# Editing an antibody Fv against a Pseudonocardiaceae carrier domain-containing protein

The target, a carrier domain-containing protein from Pseudonocardiaceae: MSAQPFHLEDLMDILEDKAGLPAADRTTDASLTLEAAGLDSLAFLAVQAALETRYGFELPDEGLQHAPFADLVAAVNERLDQVNVA

The starting Fv, with its heavy and light chains each numbered sequentially: VH: QVQLQQWGAGLLKPSETLSLTCGVYGESLSKSIWSWVRQPPGKRLEWIGEIFRAGYTNYHPSLKSRVTISLDMSKNQFSLNLTSVTAADTAVYFCARIGSSNSNNIDPWGQGTLVTVSS VL: DIQMTQSPSFVSASVGDRVTITCRASQGIEKFLAWYQQKPGKAPKLVIYAADNLQSGVPSRFSGSGSGTEFTLTISSLQPEDFATYYCQHFSSPSSFGQGTKLEIK

In silico complex, binder last:
Amino acid sequence: MSAQPFHLEDLMDILEDKAGLPAADRTTDASLTLEAAGLDSLAFLAVQAALETRYGFELPDEGLQHAPFADLVAAVNERLDQVNVA
Amino acid sequence: QVQLQQWGAGLLKPSETLSLTCGVYGESLSKSIWSWVRQPPGKRLEWIGEIFRAGYTNYHPSLKSRVTISLDMSKNQFSLNLTSVTAADTAVYFCARIGSSNSNNIDPWGQGTLVTVSS
Amino acid sequence: DIQMTQSPSFVSASVGDRVTITCRASQGIEKFLAWYQQKPGKAPKLVIYAADNLQSGVPSRFSGSGSGTEFTLTISSLQPEDFATYYCQHFSSPSSFGQGTKLEIK
Repeated sequence: MSAQPFHLEDLMDILEDKAGLPAADRTTDASLTLEAAGLDSLAFLAVQAALETRYGFELPDEGLQHAPFADLVAAVNERLDQVNVA
Repeated sequence: QVQLQQWGAGLLKPSETLSLTCGVYGESLSKSIWSWVRQPPGKRLEWIGEIFRAGYTNYHPSLKSRVTISLDMSKNQFSLNLTSVTAADTAVYFCARIGSSNSNNIDPWGQGTLVTVSS
Repeated sequence: DIQMTQSPSFVSASVGDRVTITCRASQGIEKFLAWYQQKPGKAPKLVIYAADNLQSGVPSRFSGSGSGTEFTLTISSLQPEDFATYYCQHFSSPSSFGQGTKLEIK
């Protein structure tokens, strides 16, 4: 069976573990941005590094570093493409 | 099976805009990430950039200021525009699909279009 | 940026020979590497993905190995249709290809 795709909770794990997001600031609100969560471009770089280590790819950095978490999660899942690759 | 066919003008003058289109057959554009790669005569392949379903793009830093990759979901096509061309942009241009199961491959490729920029 | 360096740049070999081509990454890339075959006037064709997985439809005489920074493509018994240029590639932003290895008939 297909493995579970990347979720907002996985993004929260990375942000807490690698980018300094306080545990109390973890959210289920996918409309928030890194800036709204009190983070900056260094946090985006930390996400990129974690994705490279975990999956071997980077996300587009312009646009996405300022985008809602929903867009970041969607971009990761687009690369993973568990439905689109046999 | 997925097939890519590409078209566009192959002879340009300096300062013109290169414009190529890739038609995708056998798969919806929404199912993959799409890319352009070029190969100058006798030289290595050079990745130009890629576009995600939502329109987010990633471009080679040396081309970023001149390149635009776009999707047309209604025609199941994606395109490349490269502005202000010079002789250094002479190359065979390929459209391609980014393989997604491990993100380390490109398959399939279009047939290629030789673009010559007069000197 | 991660640089990919191939060696050798050129191989002269006979049908039936075993050929090994090497690709080195400037930083660790685990197994996130692909190999492509390109014949003159044609688009590249994927041969190996994720360092050591044979692409569907590619003959079993092709194999890949390696992880981290050192990778190899091996053709166990060279056939006439294998004379081509071979490229390795790592996907990242920007994605990069090796400079190519041209395999020619001796």

All structures and binding changes described here are computed predictions, not laboratory measurements.

## Heavy S100V

Heavy S100, in CDR-H3, only grazes target residues E78 to D81. With valine there, the design is expected to be a stronger binder and becomes the current lead.

The binder settles differently, with the valine against target Q82. Heavy I98 gains a backbone hydrogen bond to that glutamine, heavy R53 forms a salt bridge with target E78, and light F32 trades target G56 for F57. A compact nonpolar side chain probably helps seat the loop.

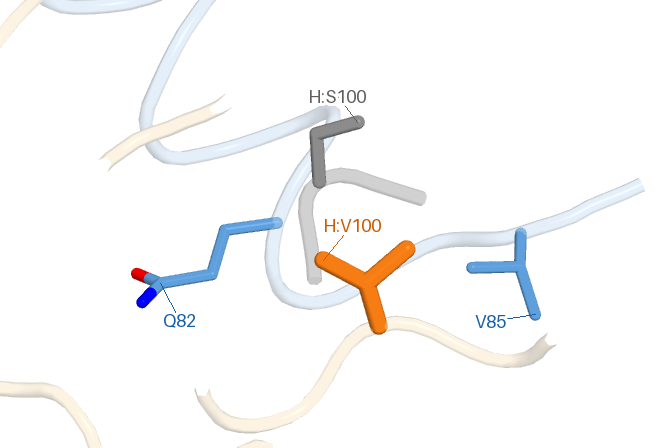
Heavy S100V near target Q82 and V85, with the old binder overlaid on the new pose, the old side chain gray, the new one orange and target residues blue. Each close-up shows one of several predicted models, with close polar atoms joined by dashes; the text counts only contacts that most of the models share.

## Heavy A54Y

Tyrosine replaces heavy A54, a CDR-H2 residue with no consistent target contact. This design is expected to be a much weaker binder than the current lead.

No reliable complex emerges, so contacts cannot explain the loss. The ring may be too bulky for this part of the loop.

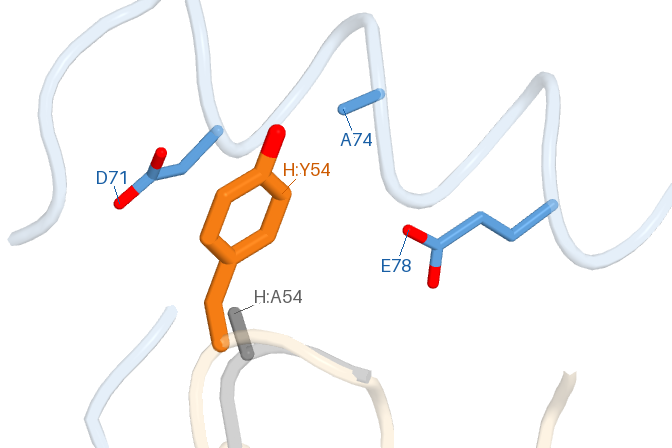
Heavy A54Y with target D71, A74 and E78.

## Heavy Y56K and light S93Q

Heavy Y56 lies against target G63, L64, A67 and D71, hydrogen-bonding to D71. Light S93, in CDR-L3, touches target E58 and hydrogen-bonds to its backbone and to target R79. Changing them to lysine and glutamine is expected to give a far weaker binder.

The binder's placement becomes uncertain. Lysine probably cannot replace the ring's broad packing surface, but either edit could be responsible.

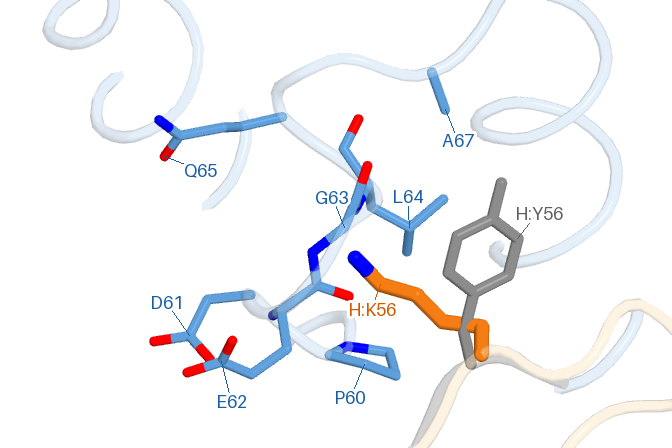
Heavy Y56K, overlaid on the current lead's pose, with target residues including G63, L64 and A67.

## Heavy Y56H and light S92D

Heavy Y56, the CDR-H2 partner of target D71, now becomes histidine, while light S92, which rests against target F57, becomes aspartate. A much weaker binder is expected.

There is no dependable pose to inspect. Histidine may be too short to reproduce tyrosine's contacts, and aspartate could be repelled by target E58, though the pair leaves these possibilities unseparated.

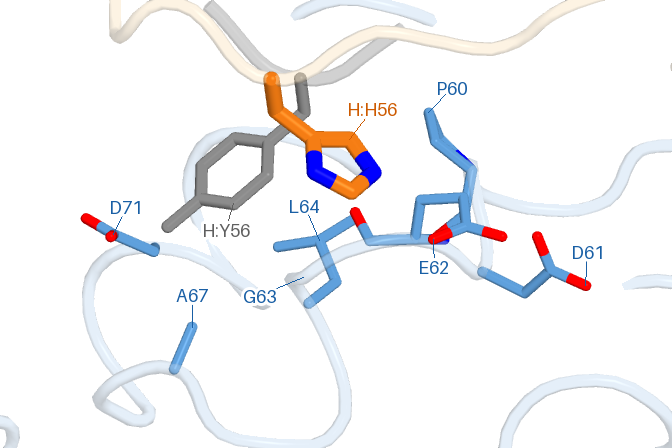
Heavy Y56H, overlaid on the current lead's pose, with target residues including L64, A67 and D71.

## Heavy E50W and heavy S101W

Heavy E50, in CDR-H2, forms a salt bridge with target R79, and heavy S101, in CDR-H3, brushes target V85. With tryptophan at both, the design is expected to be a far weaker binder.

The prediction cannot place it with confidence. Losing the charge pair is a plausible cause, as is crowding from either large ring.

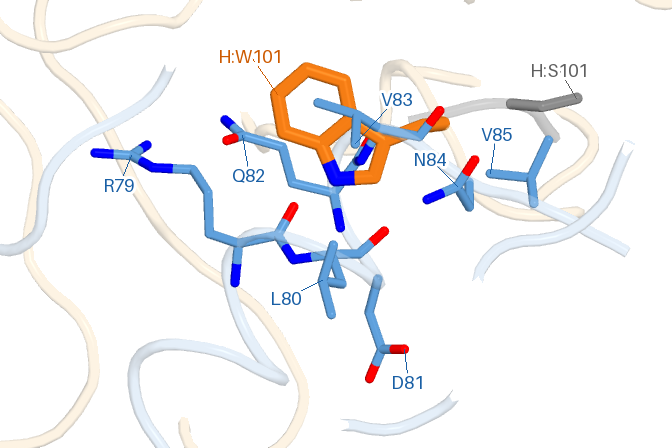
Heavy S101W, overlaid on the current lead's pose, with target R79 through V85.

## Light F91Y and light P94R

In CDR-L3, light F91 sits against target Q82 and V83, while light P94 makes no lasting contact. Tyrosine and arginine here are expected to make a stronger binder, and both edits join heavy S100V in the current lead.

The tyrosine keeps the ring's contacts, and the arginine just reaches target D61. Light S92 gains a backbone-to-backbone hydrogen bond with target E58, while light S93 loses its hydrogen bonds. Positive charge may suit this acidic target loop, but neither edit can be credited alone.

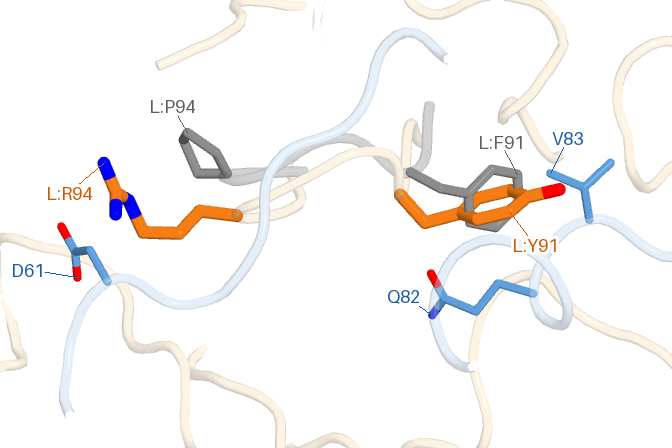
Light F91Y and light P94R with target D61, Q82 and V83.

## Light S93G

Light S93, which now only leans on target E58, is trimmed to glycine. The result is expected to be a stronger binder and takes over as the current lead.

Glycine makes only faint contact with target E58 and R79, while light N53 gains contact with target V85. With the serine's hydrogen bonds already gone, removing it probably costs little, and a freer backbone may help the neighbors settle.

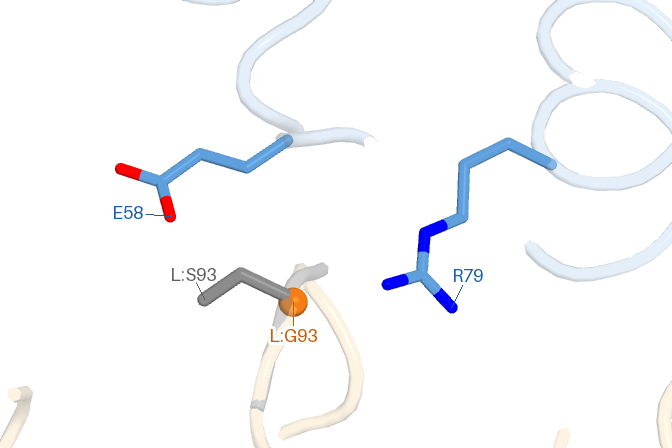
Light S93G with target E58 and R79.

## Heavy R53G

Heavy R53, in CDR-H2, holds target E78 through packing, a salt bridge and a backbone hydrogen bond. The glycine design is expected to be a weaker binder than the current lead.

Only the backbone bond survives, since it needs no side chain. The lost charge pairing and packing likely account for the drop.

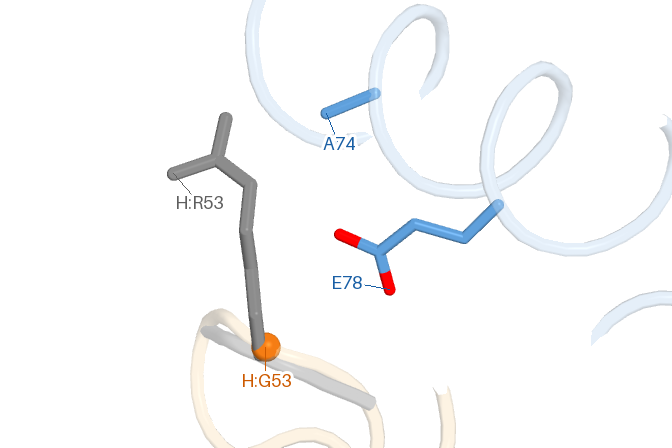
Heavy R53G with target A74 and E78.

## Heavy R53K and heavy A54P

Lysine replaces heavy R53, the salt-bridge partner of target E78, and proline replaces heavy A54, which now skims the same glutamate. Together they are expected to produce a much weaker binder.

No trustworthy pose results. Because lysine keeps the charge and even glycine at heavy 53 costs less, suspicion falls on proline distorting the loop, although that edit is not tested alone.

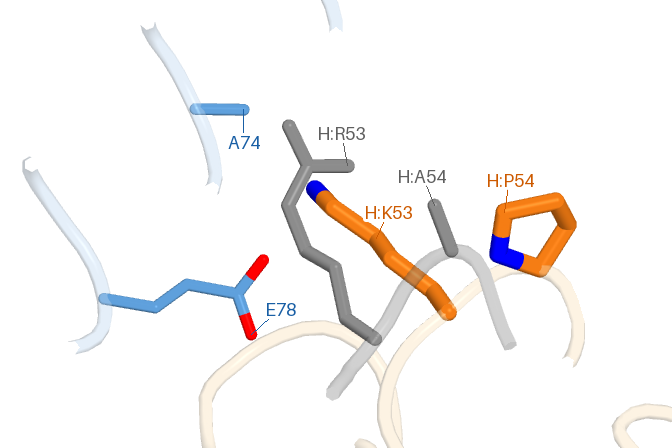
Heavy R53K and heavy A54P, overlaid on the current lead's pose, with target A74 and E78.

## Heavy G99N

Heavy G99, in CDR-H3, makes glancing contact with target Q82. With asparagine in its place, a far weaker binder is expected.

The asparagine finds no stable partner, and the binder moves. Heavy I98 loses its bond to target Q82, and light F32 and light N53 lose target V83 and V85, respectively. New contacts with target P60, D61 and R79 apparently do not compensate. The loop may need glycine's small size or unusual backbone angles.

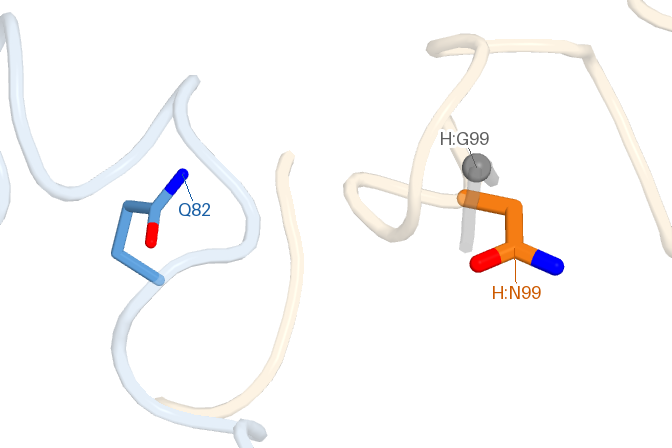
Heavy G99N with target Q82.

## Light R94Y

In the current lead, light R94 forms a salt bridge with target D61. Swapping it for tyrosine is expected to yield a much weaker binder.

The neutral ring only grazes that aspartate. This single edit suggests that positive charge on a long side chain matters here.

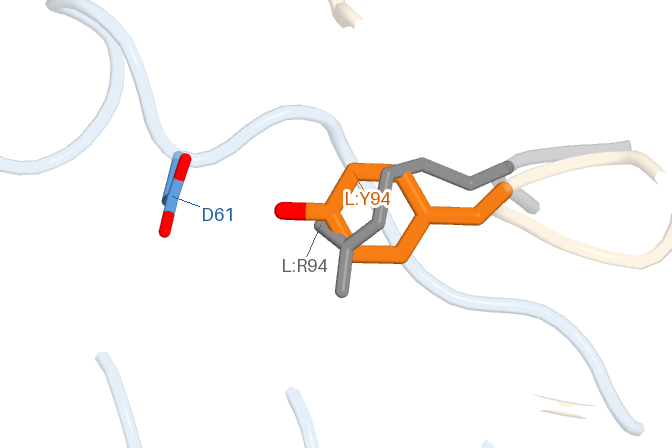
Light R94Y with target D61.

## Heavy F52Y

Heavy F52, in CDR-H2, nestles among target P60, A75, E78 and R79, and tyrosine adds a hydroxyl to its ring. The design is expected to be a far weaker binder.

The ring keeps most of its neighbors but exchanges packing against target R79 for a hydrogen bond, while light Y91 loses target V83. These modest changes do not fully explain so large a drop. Burying a polar hydroxyl may cost more than its hydrogen bond repays.

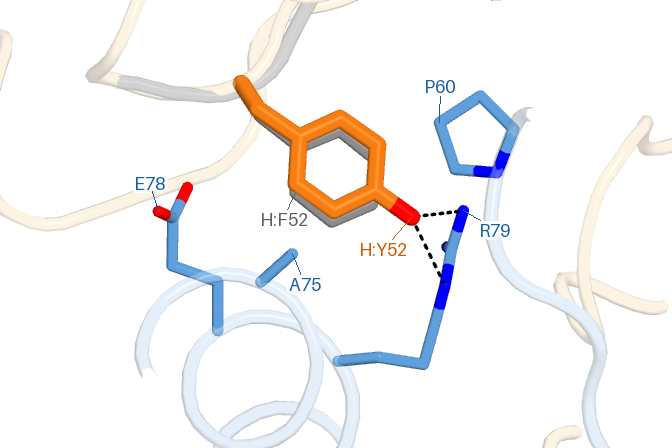
Heavy F52Y with target P60, A75, E78 and R79.

## Light Y91V

Valine replaces light Y91, whose ring lies against target Q82 and V83. Compared with the current lead, this is expected to be a much weaker binder.

Valine loses both contacts and merely brushes target G56, and light N53 parts from target V85. Phenylalanine and tyrosine both span this gap, suggesting that the position needs an aromatic ring's reach.

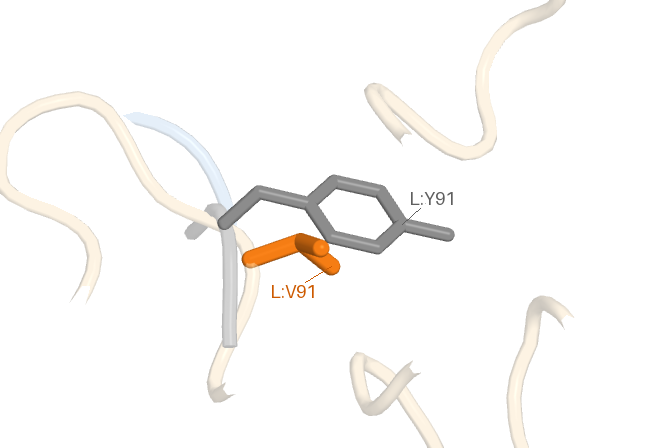
Light Y91V, with the old binder overlaid on the new pose and no target residue close enough to draw.

## Light S92T

Light S92, resting against target F57, gains a methyl group by becoming threonine. The design is expected to be a comparable binder, and the current lead keeps its serine.

The threonine shows a backbone-to-backbone hydrogen bond with target E58 in place of that packing. The exchange appears roughly even, so either small hydroxyl side chain probably fits.

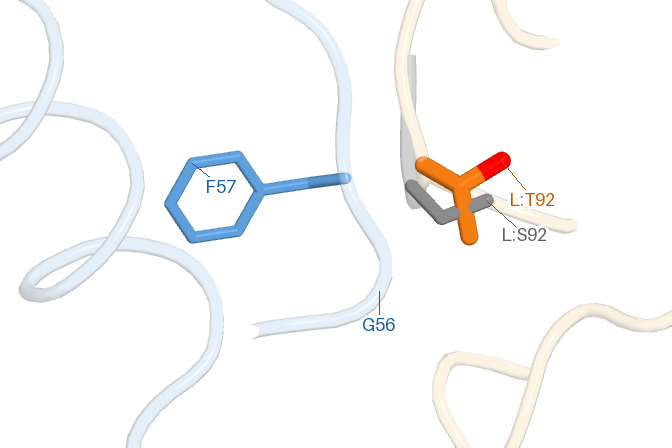
Light S92T with target G56 and F57.

## Heavy V100F

Heavy V100 now sits against target N84 and V85 and shares a backbone-to-backbone hydrogen bond with target Q82. Phenylalanine here is expected to make a far weaker binder.

The ring finds no lasting contact, and the binder repositions. As with heavy G99N, other residues lose their hold on target Q82, V83 and V85, despite gains at target E58, P60 and D61. The site seems to suit a small nonpolar group but lack room for a ring.

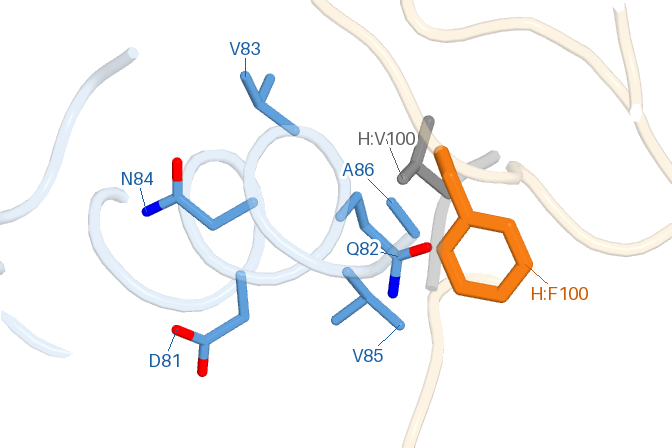
Heavy V100F with target D81 through A86.

## The final design

The best design carries heavy S100V with light F91Y, S93G and P94R. It has a confidently predicted interface and is expected to be a much stronger binder than the starting Fv.

Its sequence: VH: QVQLQQWGAGLLKPSETLSLTCGVYGESLSKSIWSWVRQPPGKRLEWIGEIFRAGYTNYHPSLKSRVTISLDMSKNQFSLNLTSVTAADTAVYFCARIGVSNSNNIDPWGQGTLVTVSS VL: DIQMTQSPSFVSASVGDRVTITCRASQGIEKFLAWYQQKPGKAPKLVIYAADNLQSGVPSRFSGSGSGTEFTLTISSLQPEDFATYYCQHYSGRSSFGQGTKLEIK

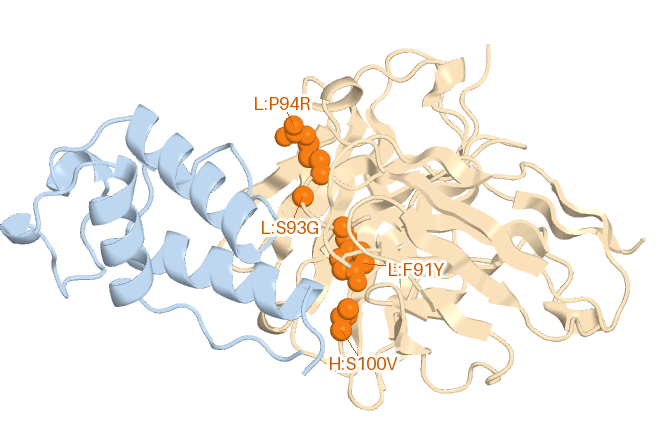
The whole final complex, with the target pale blue, the binder pale orange and side chains that differ from the start as orange spheres.

## What this target wants from a binder

The predictions favor aromatic packing flanked by complementary charges. In CDR-H2, that means phenylalanine at heavy 52, against target P60, A75, E78 and R79, and probably tyrosine at heavy 56, bonded to target D71. Heavy R53 pairs with target E78, and light R94 with target D61. Heavy E50 and framework residue heavy K64 add salt bridges to target R79 and E62. Support is thinner for heavy 50 and 56, changed only alongside other edits, and for heavy 64, which is untested.

Along target Q82 to V85, the predictions favor glycine at heavy 99, a compact valine at heavy 100 and an aromatic ring at light 91, with the CDR-H3 backbone hydrogen-bonding to target Q82. Beside target F57 and E58, small residues do best: serine or threonine at light 92 and glycine at light 93.

They disfavor bulk at heavy 54, 99 and 100, a hydroxyl on heavy F52, a short side chain at light 91, and removing the charge of heavy R53 or light R94. New contacts elsewhere are not predicted to make up for loosening the hold on target Q82 to V85.